Q: The target is a GNAT family N-acetyltransferase from Cohnella: MIRWRQPRDDNGIVRLVKTQLVPLSPWQHPRDSRLHTQITQRIRKGATLVVAQSRRSEPIGFLHMEFRYKTLFIDLLAVDSRYQNMHWGTELMARAEQYGRKKGCMMSHVFVDDNNDRALRFYHRLGYRTVRVIPDLKVIELAKPLFDA

The starting design is a 77-residue minibinder: MTKEEFIKEAERVAKEIKEKNYNEDEALEALAKLARKAIESGNPKEFAKFLLKHEKELAKISGRIIWYFEAKFLPYL

Predicted structure:
């Protein structure tokens, strides 16, 4: 089930970041004591979708997005490794893109660590293309038009 | 690099971007290098403060770029 985030989801979202995203990041330290606060403050801005097995179950995945300059920014996307059969990430992205179109966004952008080949292939399959390489941060910027071609 | 040294370097970069009339790519490169220095020297909070201080000027160059840096660094405040 995909639903909007509730405050009770925040600990589960932090867990997903720590287990699914932090190990891949060149800039995050797994033992940074401030990480919980940094993540919870970050997800209070914009909008967050949650995947849960039921309405009251803890999250097994999430997507956090923001909107600025008629652009949908995909900030964070993680799915628990036990549930990574690829359709949850795709469904989260489809819902985010649909919501971005409703908000008047013309483009969707995501920044991906350059060592994250799985994410790069995933976004490429969804129609995202590389628009910029940022070597000093080891990051690739991907983008996709949201208007119907 | 100390906190004070980072702040001086950040202000030098802000001045360079403005005075040399950097385009989007030039500003991104300068900000990415500064962000890397912030992380490597343990000064990500000071980079976040720098972003807020110069937000209006940087956003005139590229809102997309300033959003990226804010998303990554403002949580350190």
């Amino acid at each position: 089930m995909i639903r909007w985030r509730q405050p009770r989801d925040d600990n589960g979202i932090v867990r997903l970041v720590k287990t699914q995203l932090v190990p891949l990041s060149p800039w995050q330290h797994p033992r940074d004591s401030r990480l919980h606060t940094q993540i919870t403050q970050r997800i209070r801005k914009g909008a967050t979708l949650v995947v849960a097995q039921s309405r009251r179950s803890e999250p097994i995945g999430f997507l956090h997005m923001e909107f600025r300059y008629k652009t949908l920014f995909i900030d964070l996307l993680a799915v628990d490794s036990r549930y990574q059969n690829m359709h949850w990430g795709t469904e989260l992205m489809a819902r985010a893109e649909q919501y971005g179109r409703k908000k008047g966004c013309m483009m969707s952008h995501v920044f991906v660590d350059d060592n994250n080949d799985r994410a790069l292939r995933f976004y490429h399959r969804l129609g995202y293309r590389t628009v910029r390489v940022i070597p000093d941060l080891k990051v690739i910027e991907l983008a996709k038009p949201l208007f119907d071609a | 690099m100390t906190k004070e040294e980072f702040i001086k370097e950040a202000e030098r970069v802000a001045k360079e971007i403005k005075e040399k009339n950097y385009n989007e790519d030039e500003a991104l490169e300068a900000l990415a290098k500064l962000a890397r220095k912030a992380i490597e020297s343990g000064n990500p909070k000071e980079f976040a403060k720098f972003l807020l201080k110069h937000e209006k000027e940087l956003a005139k160059i590229s809102g997309r770029i300033i959003w990226y840096f804010e998303a990554k660094f403002l949580p350190y405040l």

How does it sit on the target?

A: All structures and binding outcomes here are predicted, not measured. The binder's fourth helix lays Trp67 and Tyr68 against target Phe111, while its second helix covers target Ile134 and Leu137. Binder Glu24 and Asp25 form salt bridges with target Arg132, as binder Glu55 and Glu70 do with target Arg68.

Q: What happens if the binder takes Arg36 to Ala and Pro75 to Ile?

A: Predicted binding is about the same, so the start remains the running best. Ala36 gives up a salt bridge to target Asp136, while Ile75 stays against target Gln38 and adds a backbone hydrogen bond. These effects may be small, or may cancel.

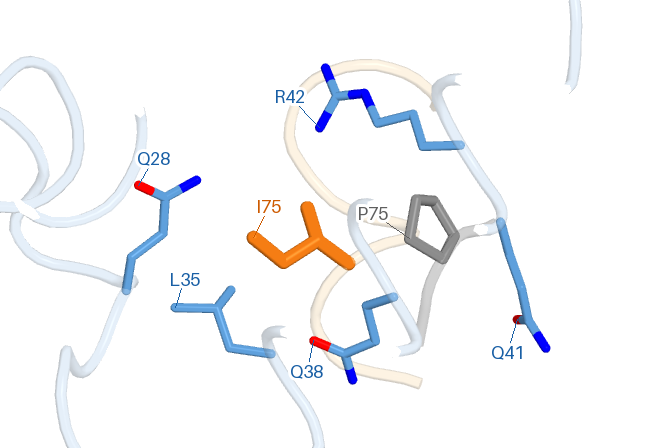
Pro75 to Ile near target Gln38 and Arg42, with the old side chain gray, the new one orange and target residues blue. The close-ups each come from a single predicted structure, whose polar contacts are dashed; the description keeps to bonds found in a majority of the models.

Q: What about Asp25 to Gln with Glu70 to Gln?

A: This mutant is expected to be a comparable binder. Salt bridges to target Arg132 and Arg68 become hydrogen bonds, suggesting that a neutral polar partner suffices at both binder positions.

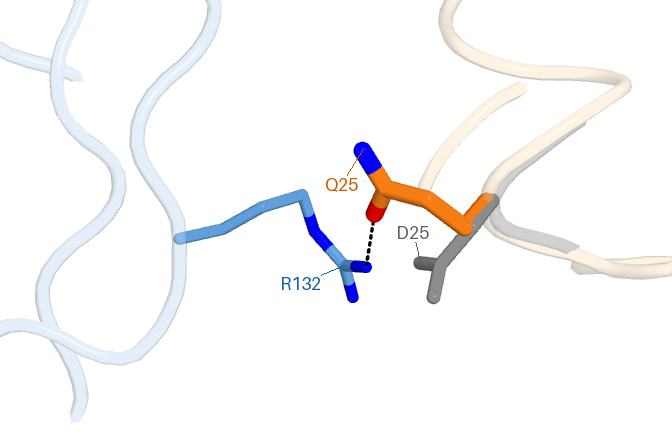
Asp25 to Gln beside target Arg132.

Q: And Glu24 to Gln with Ala71 to Gly?

A: A weaker binder is expected. Glu24 normally pairs with target Arg132, and Ala71 has a backbone hydrogen bond to target Arg42, but the mutant cannot be placed reliably. Lost charge or a helix loosened by glycine could be responsible.

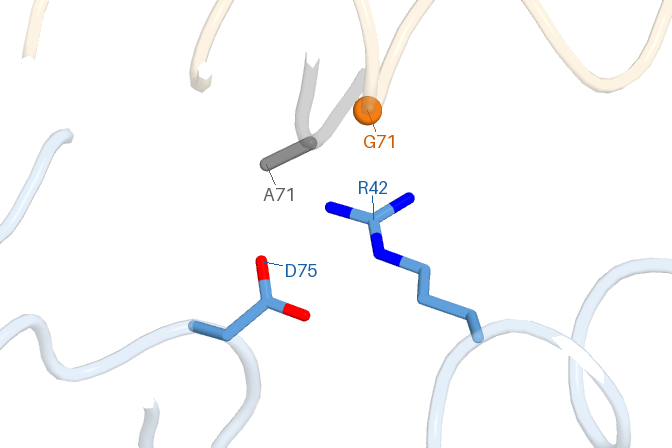
Ala71 to Gly near target Arg42 and Asp75.

Q: How do Glu29 to Lys and Glu55 to Asp fare?

A: They leave expected strength about level. The shorter Asp55 still reaches target Arg68, and position 29 goes from having no stable partner to merely grazing target Asp136.

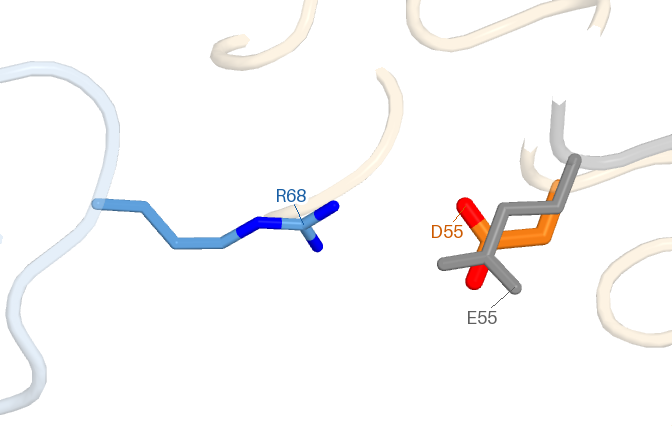
Glu55 to Asp beside target Arg68.

Q: What of Leu28 to Pro with Gly63 to Asn?

A: Little change in binding is predicted. Pro28 gives up most of leucine's contact with target Arg132 and Ile134, while Asn63 settles against target Tyr69. Either the leucine is dispensable or new contacts make up for it.

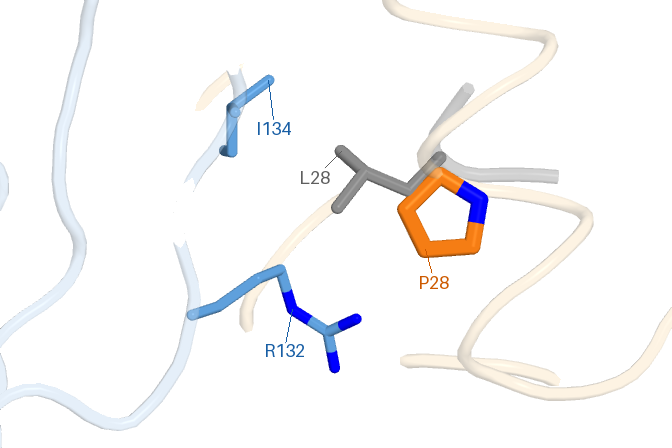
Leu28 to Pro near target Arg132 and Ile134.

Q: And Ser62 to Asn with Ala71 to Gln?

A: This is expected to be a stronger binder, and it becomes the running best. Gln71 hydrogen-bonds to target Arg42, where alanine offers only its backbone. Asn62, in a loop, just reaches target Arg132, and binder Ile65 gains contact with target Phe111. Glutamine's polar reach may help, but neither mutation is tested alone.

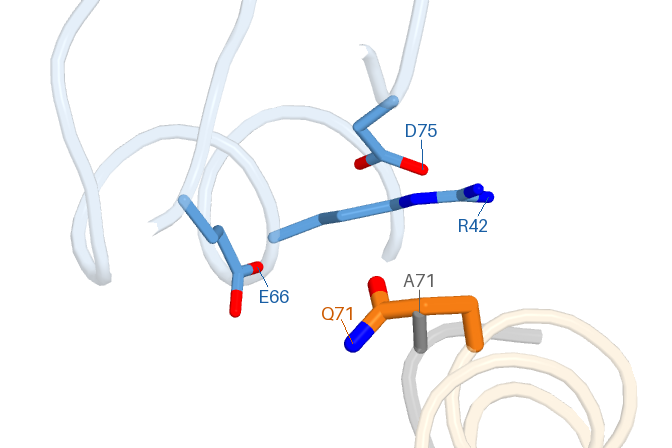
Ala71 to Gln among target Arg42, Glu66 and Asp75.

Q: Building on that, what do Lys33 to Arg and Pro75 to Thr do?

A: They are expected to make a weaker binder and are dropped. Position 33 only skims target Asp136 either way. Thr75 stays against target Gln38 but loses the backbone hydrogen bond that proline makes in the running best. A polar side chain may suit this spot poorly.

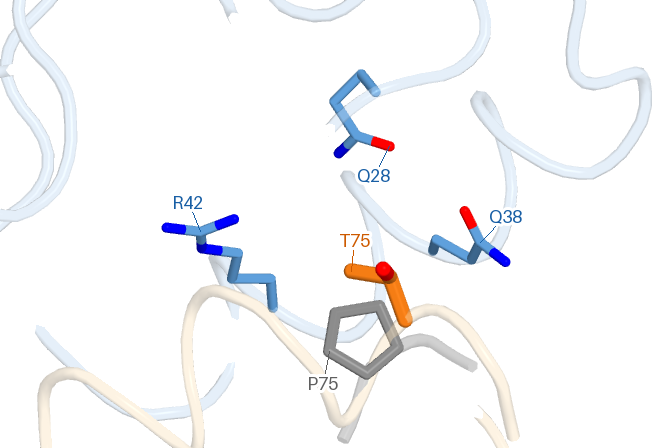
Pro75 to Thr near target Gln28, Gln38 and Arg42.

Q: What about Glu29 to Thr with Phe73 to Asn?

A: The prediction is a far weaker binder. Neither binder position has much target contact before or after, yet binder Trp67 and Gln71 lose their hydrogen bonds to target Glu66 and Arg42. The binder's Phe73 may support the fourth helix in a way that small, polar asparagine cannot.

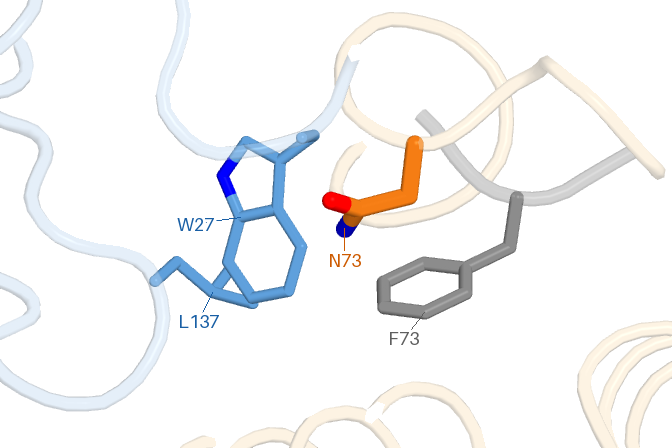
Binder Phe73 to Asn near target Trp27 and Leu137.

Q: And Lys72 to Trp with Pro75 to Asn?

A: This mutant is expected to be a weaker binder. Position 72 still rests on target Trp27, and position 75 keeps its packing and backbone hydrogen bond with target Gln38, so the contacts do not explain the decline.

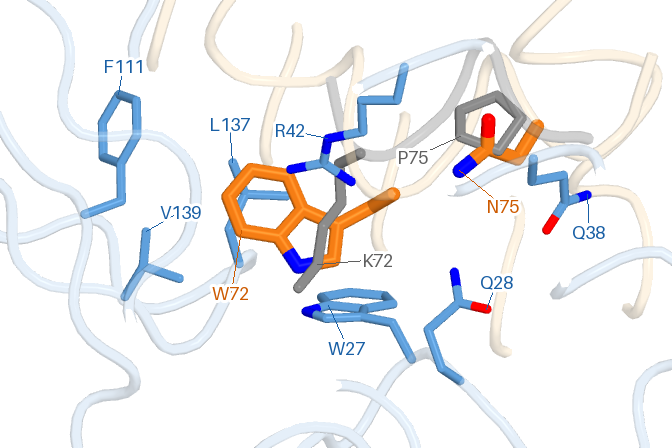
Pro75 to Asn and Lys72 to Trp near target Gln38 and Trp27.

Q: How do Arg64 to Pro and Phe69 to Leu fare?

A: A far stronger binder is expected, and both mutations join the running best. Pro64 gives up a salt bridge to target Glu141 but stays against target Phe73 and His109, while Leu69 keeps the contact with target Leu137. Binder Glu55 regains its bridge to target Arg68, and binder Ala59 meets target Tyr69, although binder Gln71 loses its hydrogen bond. Compact, nonpolar proline may suit those rings better than a long, charged arginine, but leucine could share the credit.

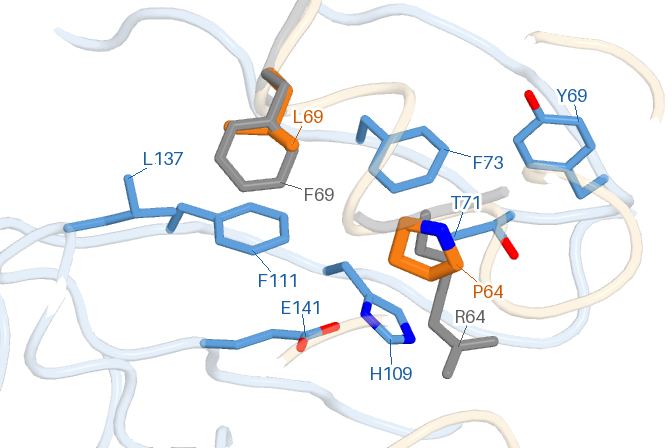
Arg64 to Pro and Phe69 to Leu near target Phe73, His109, Leu137 and Glu141.

Q: From there, what about Glu70 to Gln with Pro75 to Val?

A: Expected binding holds about steady, and neither is kept. Gln70 again trades the salt bridge with target Arg68 for a hydrogen bond. Val75 touches target Gln38 without the backbone hydrogen bond, so that bond seems unnecessary.

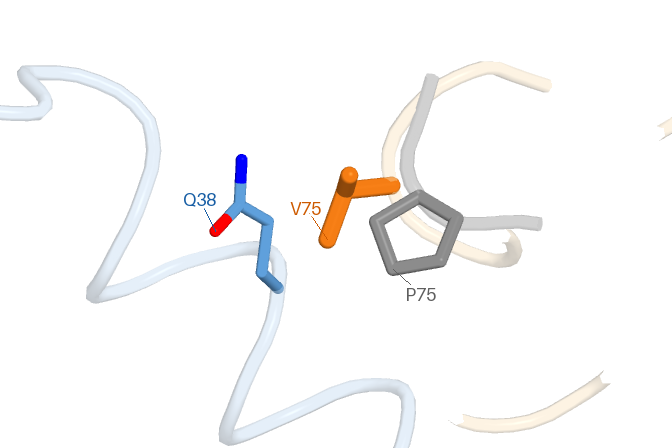
Pro75 to Val beside target Gln38.

Q: And Ala35 to Trp with Trp67 to Lys?

A: That is expected to be a far weaker binder. Trp67 spans target Arg68, Phe73, Asp75 and Phe111 and hydrogen-bonds to target Glu66. Lysine forms a salt bridge with that glutamate but loses the broad packing, and the binder shifts. The missing ring is a likely cause, though bulky Trp35, now pressed against target Leu137, may contribute.

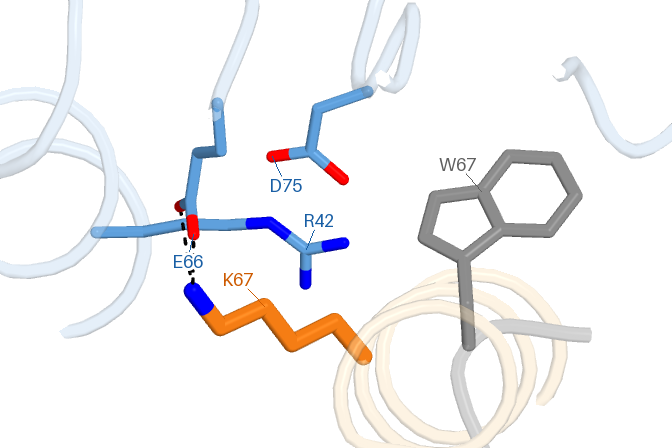
Trp67 to Lys near target Arg42, Glu66 and Asp75, with the old binder overlaid on the new pose.

Q: What do Ala59 to Leu and Tyr68 to Val do?

A: They also give a far weaker predicted binder. Tyr68 covers target Phe111, Leu137 and Val139, whereas valine reaches only the phenylalanine. Leu59 still meets target Tyr69, but binder Glu55 loses its salt bridge. Poorer coverage of the hydrophobic patch, extra bulk at position 59, or both could explain it.

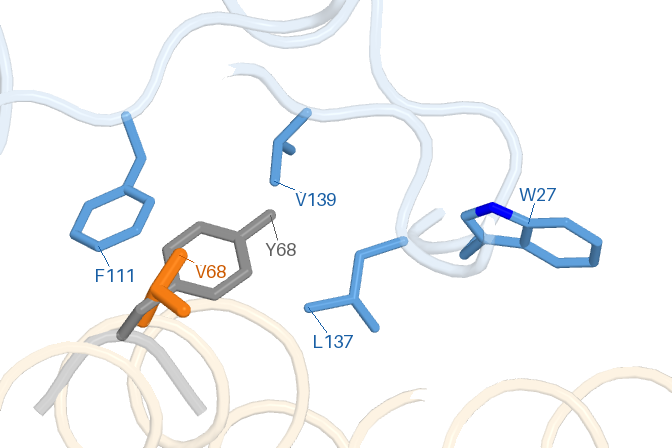
Tyr68 to Val among target Phe111, Leu137 and Val139.

Q: What about Glu24 to Tyr with Leu28 to Tyr?

A: Binding is expected to be much weaker. Tyr24 lies against target Arg132 without the salt bridge. Tyr28 adds a hydrogen bond to target Glu141, but binder Leu69 comes off target Leu137. Two large rings may crowd this edge, and the lost charge may matter too.

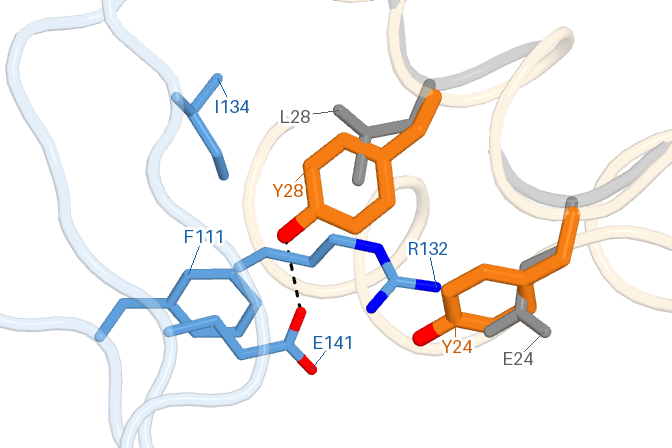
Leu28 to Tyr and Glu24 to Tyr near target Arg132, Ile134 and Glu141.

Q: And Arg36 to His with Gln71 to Arg?

A: A binder of similar strength is expected, so the running best stands. His36 swaps packing against target Asp136 for a hydrogen bond to its backbone. Where glutamine makes only light contact, Arg71 pairs with target Glu66 but sits near target Arg42 and Arg68, so attraction and repulsion may balance.

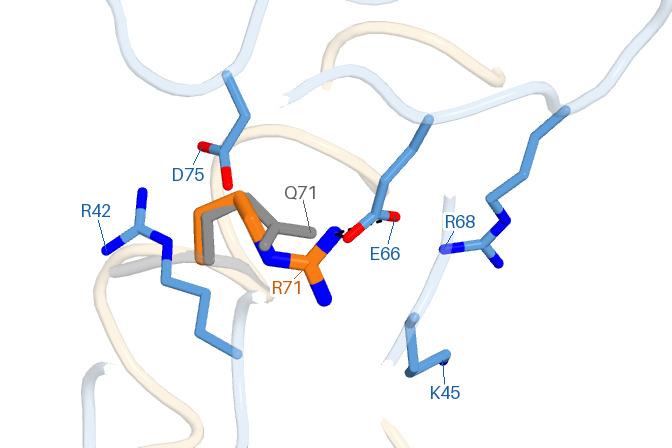
Gln71 to Arg among target Arg42, Glu66 and Arg68.

Q: How do Leu28 to Ala and Leu52 to Ala fare?

A: The mutant is expected to be a stronger binder and becomes the running best. Ala28 leaves target Ile134 and only brushes target Arg132, while position 52 has no lasting target contact either way. Binder Glu55 gains a hydrogen bond to target Tyr69, and binder Trp67 loses contact with target Arg68. Smaller side chains may let the helices settle differently, but the contacts give no clear reason.

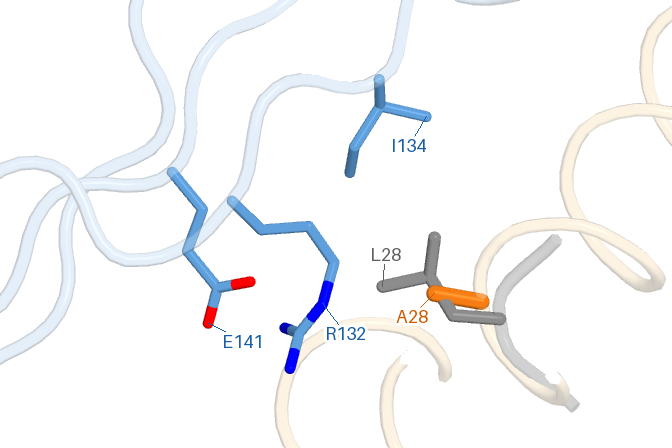
Leu28 to Ala near target Arg132, Ile134 and Glu141.

Q: And Glu70 to Trp with Gln71 to Tyr?

A: This pair is expected to make a far weaker binder. Tyr71 gains packing against target Arg42 and Glu66 and hydrogen-bonds to the latter, but Trp70 loses the bridge to target Arg68 and finds no other partner. Since glutamine is tolerated at position 70, losing the polar contact altogether may be the problem, though bulk at position 71 could also hurt.

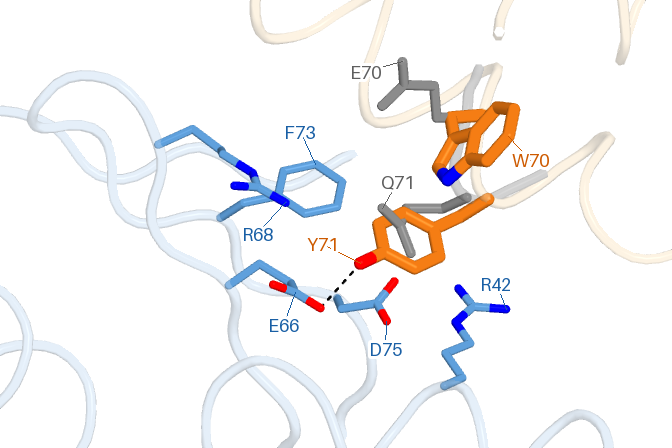
Gln71 to Tyr and Glu70 to Trp near target Arg42, Glu66 and Arg68.

Q: Which design is best overall?

A: It carries Leu28 to Ala, Leu52 to Ala, Ser62 to Asn, Arg64 to Pro, Phe69 to Leu and Ala71 to Gln, and is expected to be a far stronger binder than the start, with a confidently predicted interface. Its sequence is: MTKEEFIKEAERVAKEIKEKNYNEDEAAEALAKLARKAIESGNPKEFAKFLAKHEKELAKINGPIIWYLEQKFLPYL

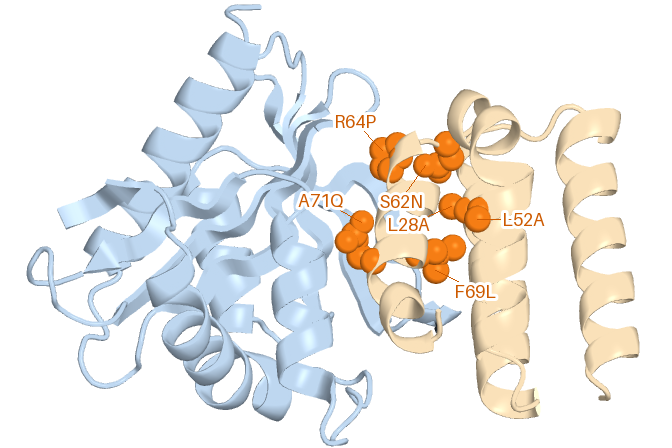
The whole final complex, with the target pale blue, the binder pale orange and side chains that differ from the start as orange spheres.

Q: What does this target want from a binder?

A: The predictions favor a hydrophobic center on the binder's fourth helix: Trp67 and Tyr68 around target Phe111, compact Pro64 against target Phe73 and His109, and Leu69 on target Leu137. Around it, they favor acids at binder positions 24 and 55 and an acid or glutamine at 25 and 70, facing target Arg132 and Arg68. The binder also does well with a small residue at 28, glutamine or arginine at 71, and a nonpolar residue at 75.

Because the mutations come in pairs, single-position lessons are inferences. Still, the predictions argue against stripping the binder's aromatic rings from 67, 68 or 73, putting threonine or asparagine at 75, or adding large rings at 24, 28, 35, 70 or 71.